An aspartate in a loop, flanked by a proline, an asparagine and two alanines, marked the site studied on this DUF4258 domain-containing protein from Solirubrobacterales. The binder was a nanobody, numbered here sequentially along its chain rather than by an antibody convention. All structures and binding effects were model predictions, and experiments might show something different.

Target sequence: MLILHLVINALARRKLAARQITSAEAEQIVANGPLVVPNPAARVPGSLFAIGPTDAARILTIVLQPDEASATTWHVMTGWDASPRQVRAFQSRR

Starting nanobody: QVQLVESGGGLVQPGRSLRLSCAASGYTIGDYLMAWYRQAPGKQRELVASISSSGRTYYADSVKGRFTISRDNGKNTVYLQMNSLKPEDTAVYYCNVVVHNYWGQGTQVTVSS

Folding the sequences together gives this model.
């Protein structure tokens, strides 16, 4: 899975801000080696969770949807602080 | 068998400097976010600084401008340069691989007259 570009529009920024997550933090977790898994509640094919740390070591889950034109571009939909289960999954990978 | 070994701690007077090292073995740290934490007696462990694989750094407000995190991937080692030390910096300092939650055993830093 290759995530080269994130698109974070105004709606996504508002959803993230409601949980005190900045666009920079969303970019950081993608850059810091996230665990990437299928979104179990996806209504859009190919939607993913990216679970990873900000530079301040805060573990987030960010919801991504694929771009229709570019295989390496992903749209941030929303996010939250990772649940204890998501943190364990993230930290147990090899 | 991943090991992180911190070194460079000691007893120093206020205003002096120390440089901590964290050498990793059994694991290549170059692709990972690395962090220094500290824990003073009776307090919770707190993040001091981090450095990403691309070299972005983060510092707690209490150490900004005084501490510098760096890495040498060729030596599989992370450093914390601590300048202008204060008594409030007294703590055990720990190195951490954030993505796998690997911790070292810590090195004691004591800043006292």
């Amino acid at each position: 899975m290759l995530i080269l570009h994130l698109v974070i529009n105004a709606l996504a920024r508002r959803k993230l801000a409601a949980r005190q997550i900045t666009s920079a933090e969303a970019e950081q977790i993608v850059a810091n080696g996230p665990l990437v898994v299928p979104n179990p509640a996806a209504r859009v094919p190919g939607s993913l969770f990216a679970i990873g740390p900000t530079d301040a070591a805060r573990i987030l889950t960010i919801v991504l949807q694929p771009d229709e034109a570019s295989a390496t571009t992903w749209h941030v939909m929303t996010g939250w602080d990772a649940s204890p289960r998501q943190v364990r999954a993230f930290q147990s990978r090899r | 068998q991943v090991q992180l070994v911190e070194s460079g701690g000691g007893l120093v007077q206020p205003g002096r400097s120390l440089r901590l090292s964290c050498a990793a073995s059994g694991y290549t740290i170059g692709d990972y976010l690395m962090a220094w934490y500290r824990q003073a007696p009776g307090k919770q462990r707190e993040l001091v600084a981090s450095i990403s694989s691309s070299g972005r750094t983060y510092y707690a407000d209490s150490v900004k401008g005084r501490f510098t995190i760096s890495r040498d991937n060729g030596k599989n080692t992370v450093y914390l340069q601590m300048n202008s030390l204060k008594p409030e910096d007294t703590a055990v300092y720990y190195c951490n691989v954030v993505v796998h939650n690997y911790w070292g055993q810590g090195t004691q830093v004591t800043v006292s007259s």

In the starting model, the binder's Leu33, Ser50, Arg56 and Tyr58 surrounded that aspartate, Asp55, while framework Leu47 rested on target Ala56. CDR3 ran from target Pro53 and Ala57 to the C-terminal residues Phe90, Gln91 and Arg93. Each mutant was made from, and compared with, the best design so far, called the template.

Y58R replaced a CDR2 tyrosine that lay against target Asp55 and Ala56. The mutant was predicted to bind far worse and was dropped. It had no reliable placement on the target. Although arginine could in principle pair with Asp55, this position probably depended on a flat ring covering the loop.

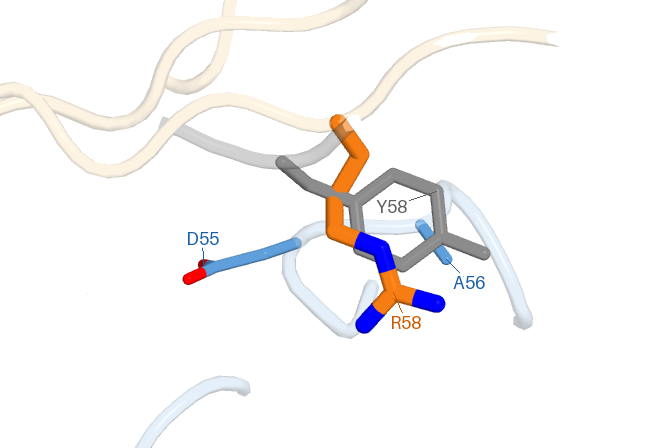
Y58R beside target Asp55 and Ala56, with the old side chain in gray, the new one in orange and target residues in blue. Throughout, dashed lines are the polar contacts of just the one model drawn; some don't hold up in repeat predictions, and the text doesn't count them.

S50K and S52T were made together in CDR2. Ser50 had hydrogen-bonded to the backbone of target Asp55, while Ser52 only grazed Asn32 and Asp55. Predicted affinity fell sharply, and the template stayed. The bound arrangement became uncertain. A long lysine may not have fitted where serine approached the backbone, though the two mutations were not separated.

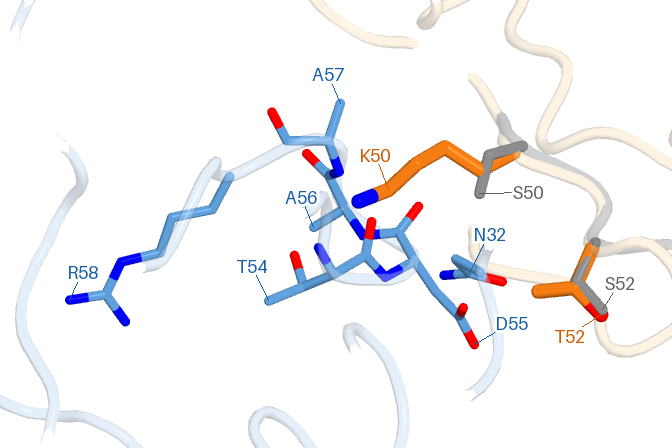
S50K and S52T, laid onto the template's pose, near target Asn32, Asp55 and Ala56.

S53A changed a CDR2 serine with no steady target contact, and V99W changed a CDR3 valine that touched target Phe90. The double mutant was a better predicted binder and became the template. Trp99 lay against target Ile59, Val87 and Phe90, hydrogen-bonded to the Ala57 backbone, and used its own backbone to bond with Gln91. Binder Asn101 gained a hydrogen bond to Gln91, while His100 lost one to the Arg93 backbone. Fuller engagement of the target by position 99 was a plausible cause, but a share for S53A could not be excluded.

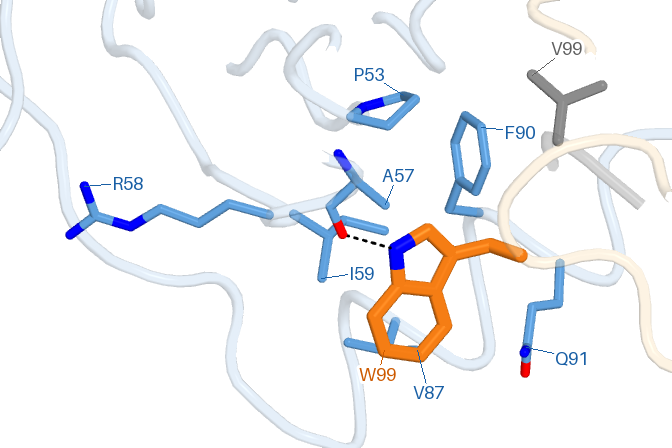
V99W, with the earlier binder laid onto the new pose, among target Ala57, Ile59, Val87, Phe90 and Gln91.

S52N lengthened the CDR2 serine that brushed target Asn32. Predicted binding was essentially unchanged, so serine was retained. Asn52 formed a hydrogen bond to Asn32, which perhaps only repaid the cost of taking both amides away from water.

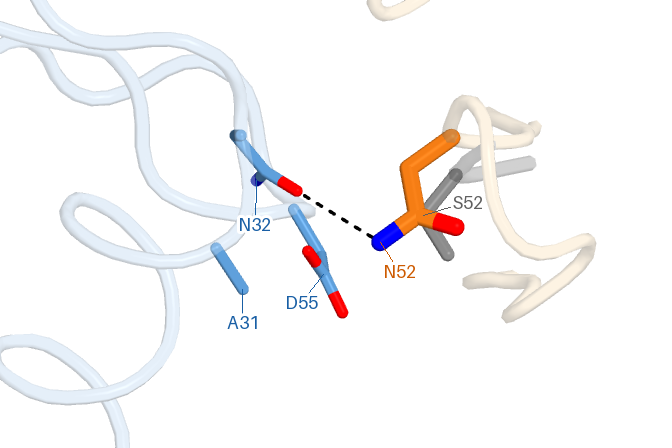
S52N near target Ala31, Asn32 and Asp55.

Y58W put a larger ring in place of the tyrosine covering target Asp55 and Ala56. The predicted effect was neutral, and the template stood. Trp58 covered the same residues, suggesting that either aromatic face served and that the extra area found nothing useful to do.

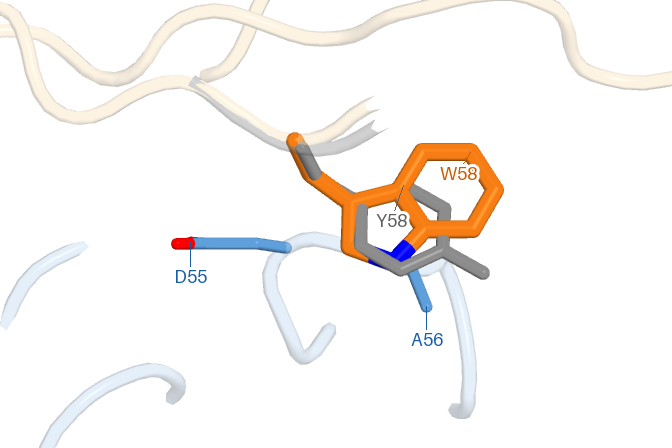
Y58W beside target Asp55 and Ala56.

L33G and V98Q altered two aliphatic residues. Leu33 in CDR1 had rested on target Asn32, Pro53 and Asp55, and Val98 in CDR3 on Pro53 and Ala57. This mutant was expected to be a much weaker binder and was set aside. No dependable complex emerged. Removing one side chain and making the other polar probably stripped the nonpolar cover from Pro53, with each mutation's share unresolved.

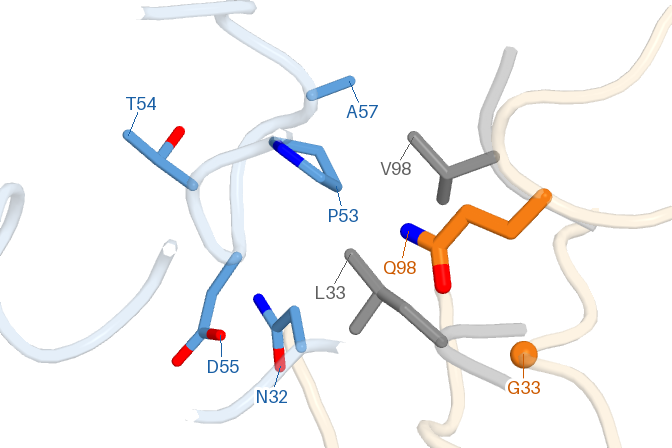
L33G and V98Q around target Asn32, Pro53, Asp55 and Ala57.

Y27Q exchanged a CDR1 tyrosine that made no lasting contact with the target. Predicted affinity rose, and the mutation joined S53A and V99W in the template. Gln27 made no lasting contact either, so the interface did not explain the gain.

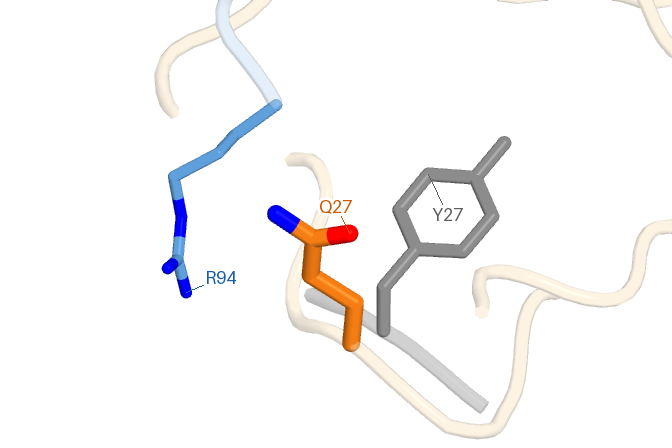
Y27Q shown with target Arg94.

Y32F removed the hydroxyl from a CDR1 tyrosine that skimmed target Arg93 and Arg94. The mutant was predicted to bind about as well as the template and was not adopted. Phe32 kept only a glancing contact with Arg94. The hydroxyl apparently mattered little at this edge of the site.

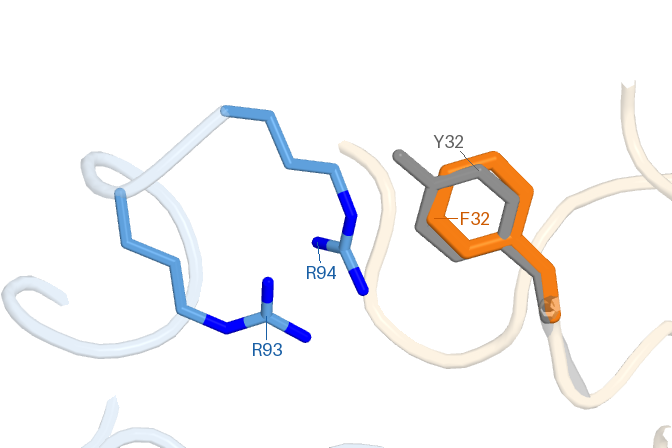
Y32F near target Arg93 and Arg94.

L33M placed an unbranched side chain where the binder's leucine met target Asn32, Pro53 and Asp55. The predicted effect was negative, and leucine stayed. Met33 still touched Pro53 and Asp55 but not Asn32, and binder Asn101 lost its packing against Gln91. Methionine is similar in size but more flexible, and may have filled the space less snugly.

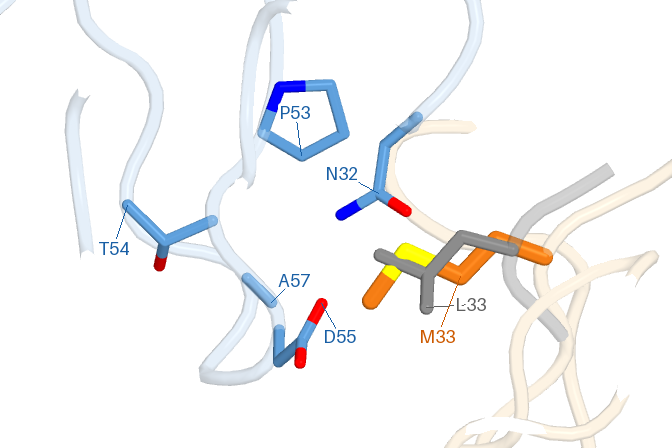
L33M among target Asn32, Pro53 and Asp55.

Y58N swapped the ring over target Asp55 and Ala56 for a small amide. The result was a poorer predicted binder, which was not kept. Asn58 still reached both residues, presumably with less surface. With tryptophan tolerated and arginine strongly disfavored, this pointed to a preference for an aromatic face.

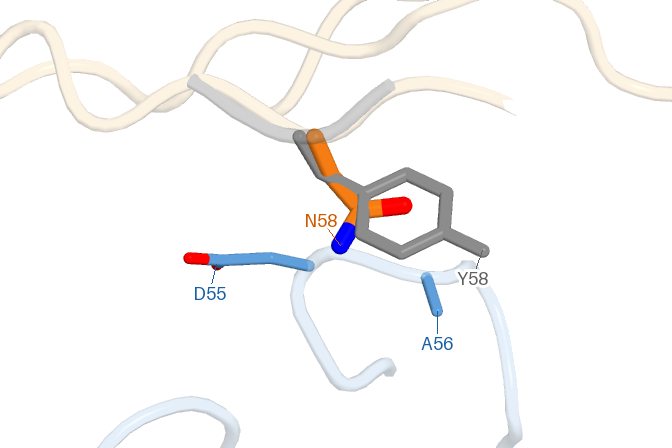
Y58N beside target Asp55 and Ala56.

S52L introduced a hydrophobic side chain where the CDR2 serine lightly touched target Asn32 and Asp55. Predicted affinity fell steeply, leaving the template unchanged. The nanobody could not be placed with any certainty. Since the similarly sized asparagine had been tolerated, the likely trouble was a nonpolar group crowding two polar residues without offering hydrogen bonds.

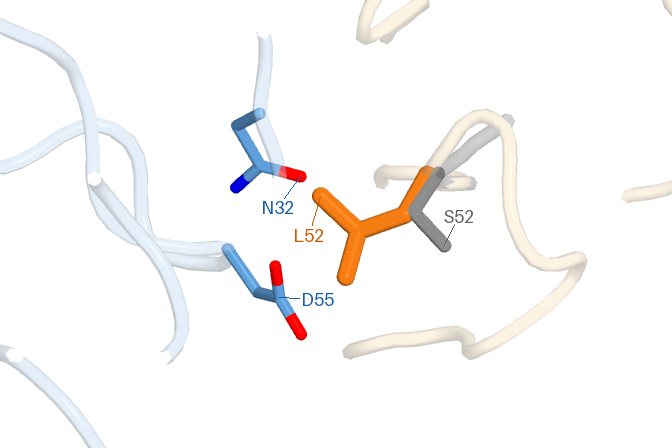
S52L, laid onto the template's pose, near target Asn32 and Asp55.

L33A trimmed the leucine lying against target Asn32, Pro53 and Asp55 to a methyl group. The mutant was predicted to bind much worse and was discarded. It gave no trustworthy binding geometry. Alanine probably left a gap over Pro53, as glycine may have done in the earlier double mutant.

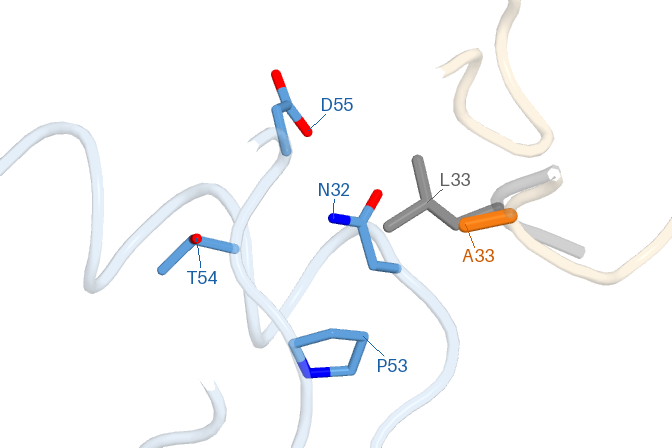
L33A among target Asn32, Pro53 and Asp55.

L33F enlarged the same leucine, offering a ring to target Asn32, Pro53 and Asp55. The predicted effect was strongly negative, so leucine remained. Phe33 kept those contacts and added Thr54, while binder Asn101 no longer packed against Gln91. The rigid ring may have disturbed the seating of the nanobody, so that touching more of the target locally did not mean fitting it better.

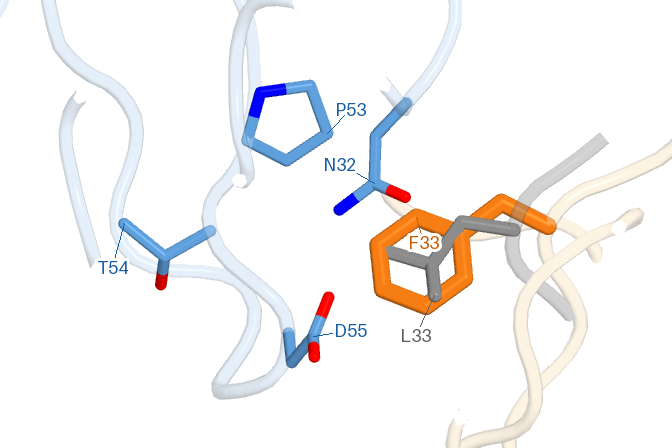
L33F among target Asn32, Pro53, Thr54 and Asp55.

R56E reversed the charge of a CDR2 arginine that formed a salt bridge with target Asp55 and a hydrogen bond to Asn32. The mutant was a far poorer predicted binder and went no further. Glu56 made neither interaction and scarcely reached Asp55. Lost bonds and repulsion between the two carboxylates were the likely causes.

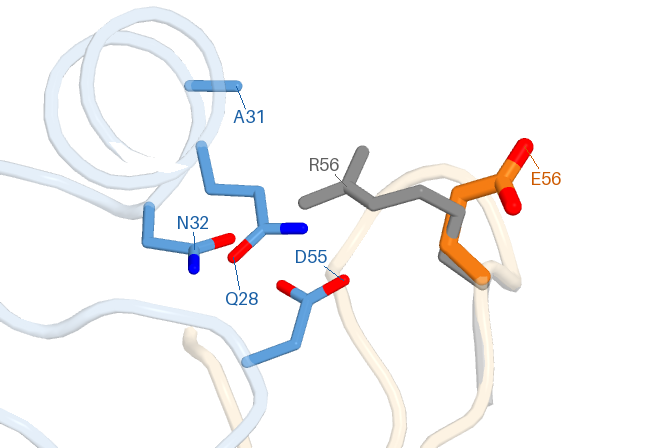
R56E near target Gln28, Ala31, Asn32 and Asp55.

S50D put a carboxylate in place of the serine hydroxyl bonded to the backbone of target Asp55. Predicted affinity fell a long way, and serine was retained. No well-defined complex was obtained. A charged aspartate cannot donate a hydrogen bond through its side chain, and it would have sat near the target's own acid. Together with the lysine-containing mutant, this suggested little room for added bulk or charge of either sign.

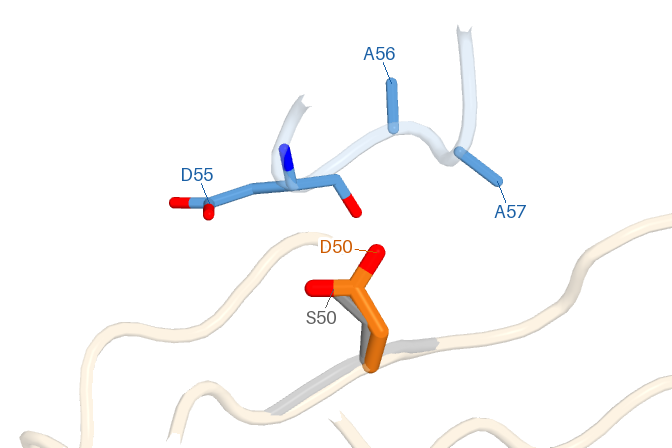
S50D, laid onto the template's pose, beside target Asp55, Ala56 and Ala57.

W99D replaced the CDR3 tryptophan that touched target Ile59, Val87 and Phe90 and made hydrogen bonds with Ala57 and Gln91. The mutant was expected to be a stronger binder and became the template. Asp99 still met Phe90, and it engaged Arg93 through both a salt bridge and a hydrogen bond from its own backbone. Binder His100 gained a hydrogen bond to the Gln91 backbone and settled against Arg93, while Leu33 lost contact with Asn32 and Asn101 lost its hydrogen bond to Gln91. Pairing with the arginine apparently engaged this end of the site more effectively than the broad tryptophan contact had.

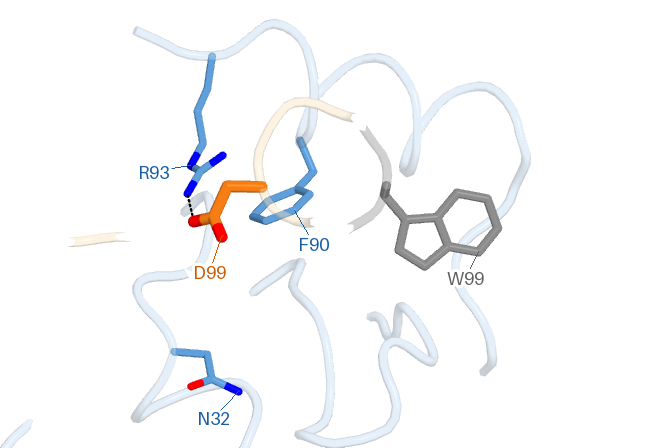
W99D, with the earlier binder laid onto the new pose, shown with target Asn32, Phe90 and Arg93.

L33W and N101Y introduced two aromatic residues. Binder Leu33 had been resting on target Pro53 and Asp55, and Asn101 in CDR3 on Gln91. The pair was predicted to bind far worse and was not carried forward. Its position on the target was unresolved. Given the phenylalanine result, crowding at position 33 was a likely cause, and the effect of Tyr101 alone remained unknown.

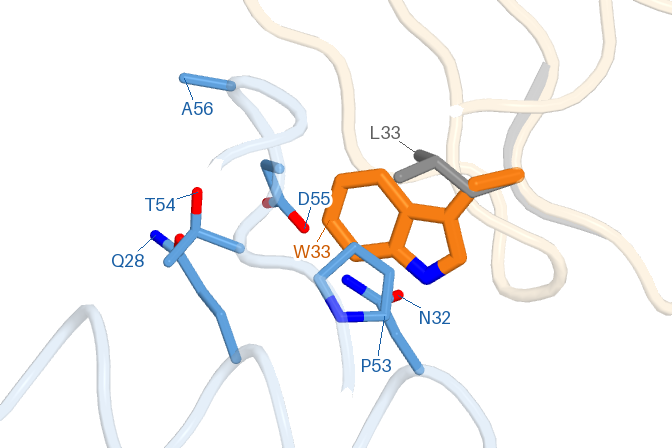
L33W, laid onto the template's pose, among target Asn32, Pro53, Thr54 and Asp55.

V98N and D99G changed neighbors in CDR3. Val98 had covered target Pro53 and Ala57, and Asp99 had touched Phe90 and paired with Arg93. Predicted affinity fell greatly, and the template held. Asn98 instead hydrogen-bonded to the backbone of target Asn32 and Gly33, while Gly99 only grazed Phe90 and Gln91. Binder His100 lost its bond to Gln91 and met Phe90, and Leu33 regained Asn32. These new contacts probably could not replace the nonpolar packing and the salt bridge, though neither mutation was tested alone.

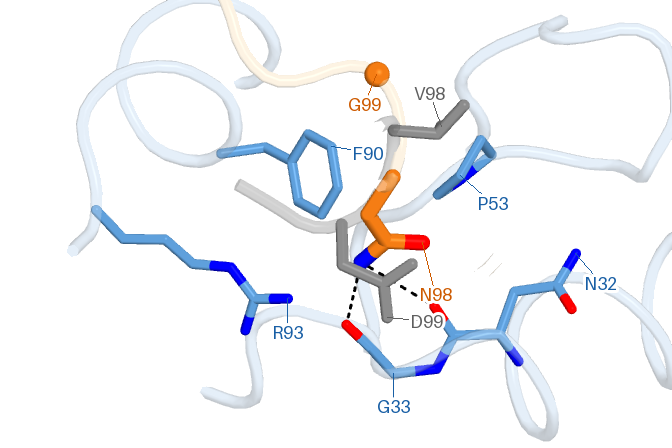
V98N and D99G, with the earlier binder laid onto the new pose, near target Asn32, Gly33, Pro53, Phe90 and Arg93.

The best design overall was the template produced by W99D, which differed from the start by Y27Q, S53A and V99D. It was predicted to bind far better than the starting nanobody, and its interface was modelled with confidence.

Final nanobody: QVQLVESGGGLVQPGRSLRLSCAASGQTIGDYLMAWYRQAPGKQRELVASISASGRTYYADSVKGRFTISRDNGKNTVYLQMNSLKPEDTAVYYCNVVDHNYWGQGTQVTVSS

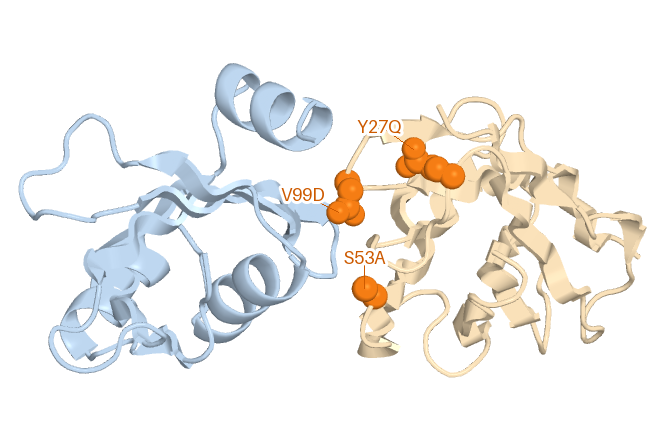
The whole final complex, with the target in pale blue, the binder in pale orange and the side chains changed by Y27Q, S53A and V99D as orange spheres.

The predictions favored a binder that fitted closely around the target's Pro53 to Ala57 stretch. That meant leucine at binder position 33, where smaller, more flexible and aromatic replacements all fared worse. It also meant a small hydrogen-bonding serine at 50, arginine at 56 to pair with target Asp55, and an aromatic ring at 58, which shared target Ala56 with Leu47. Position 52 suited a small polar residue. Nonpolar Val98 appeared to suit target Pro53 and Ala57, although it was only changed in double mutants.

At the target's C-terminal end, the predictions favored aspartate at binder position 99, paired with Arg93, with His100 and Asn101 alongside at Gln91. Glutamine at 27 helped for no visible reason. The changes to avoid were charge at 50, a bulky hydrophobic group at 52, an acid at 56, loss of the ring at 58, resizing Leu33, and giving up the Val98 and Asp99 side chains together.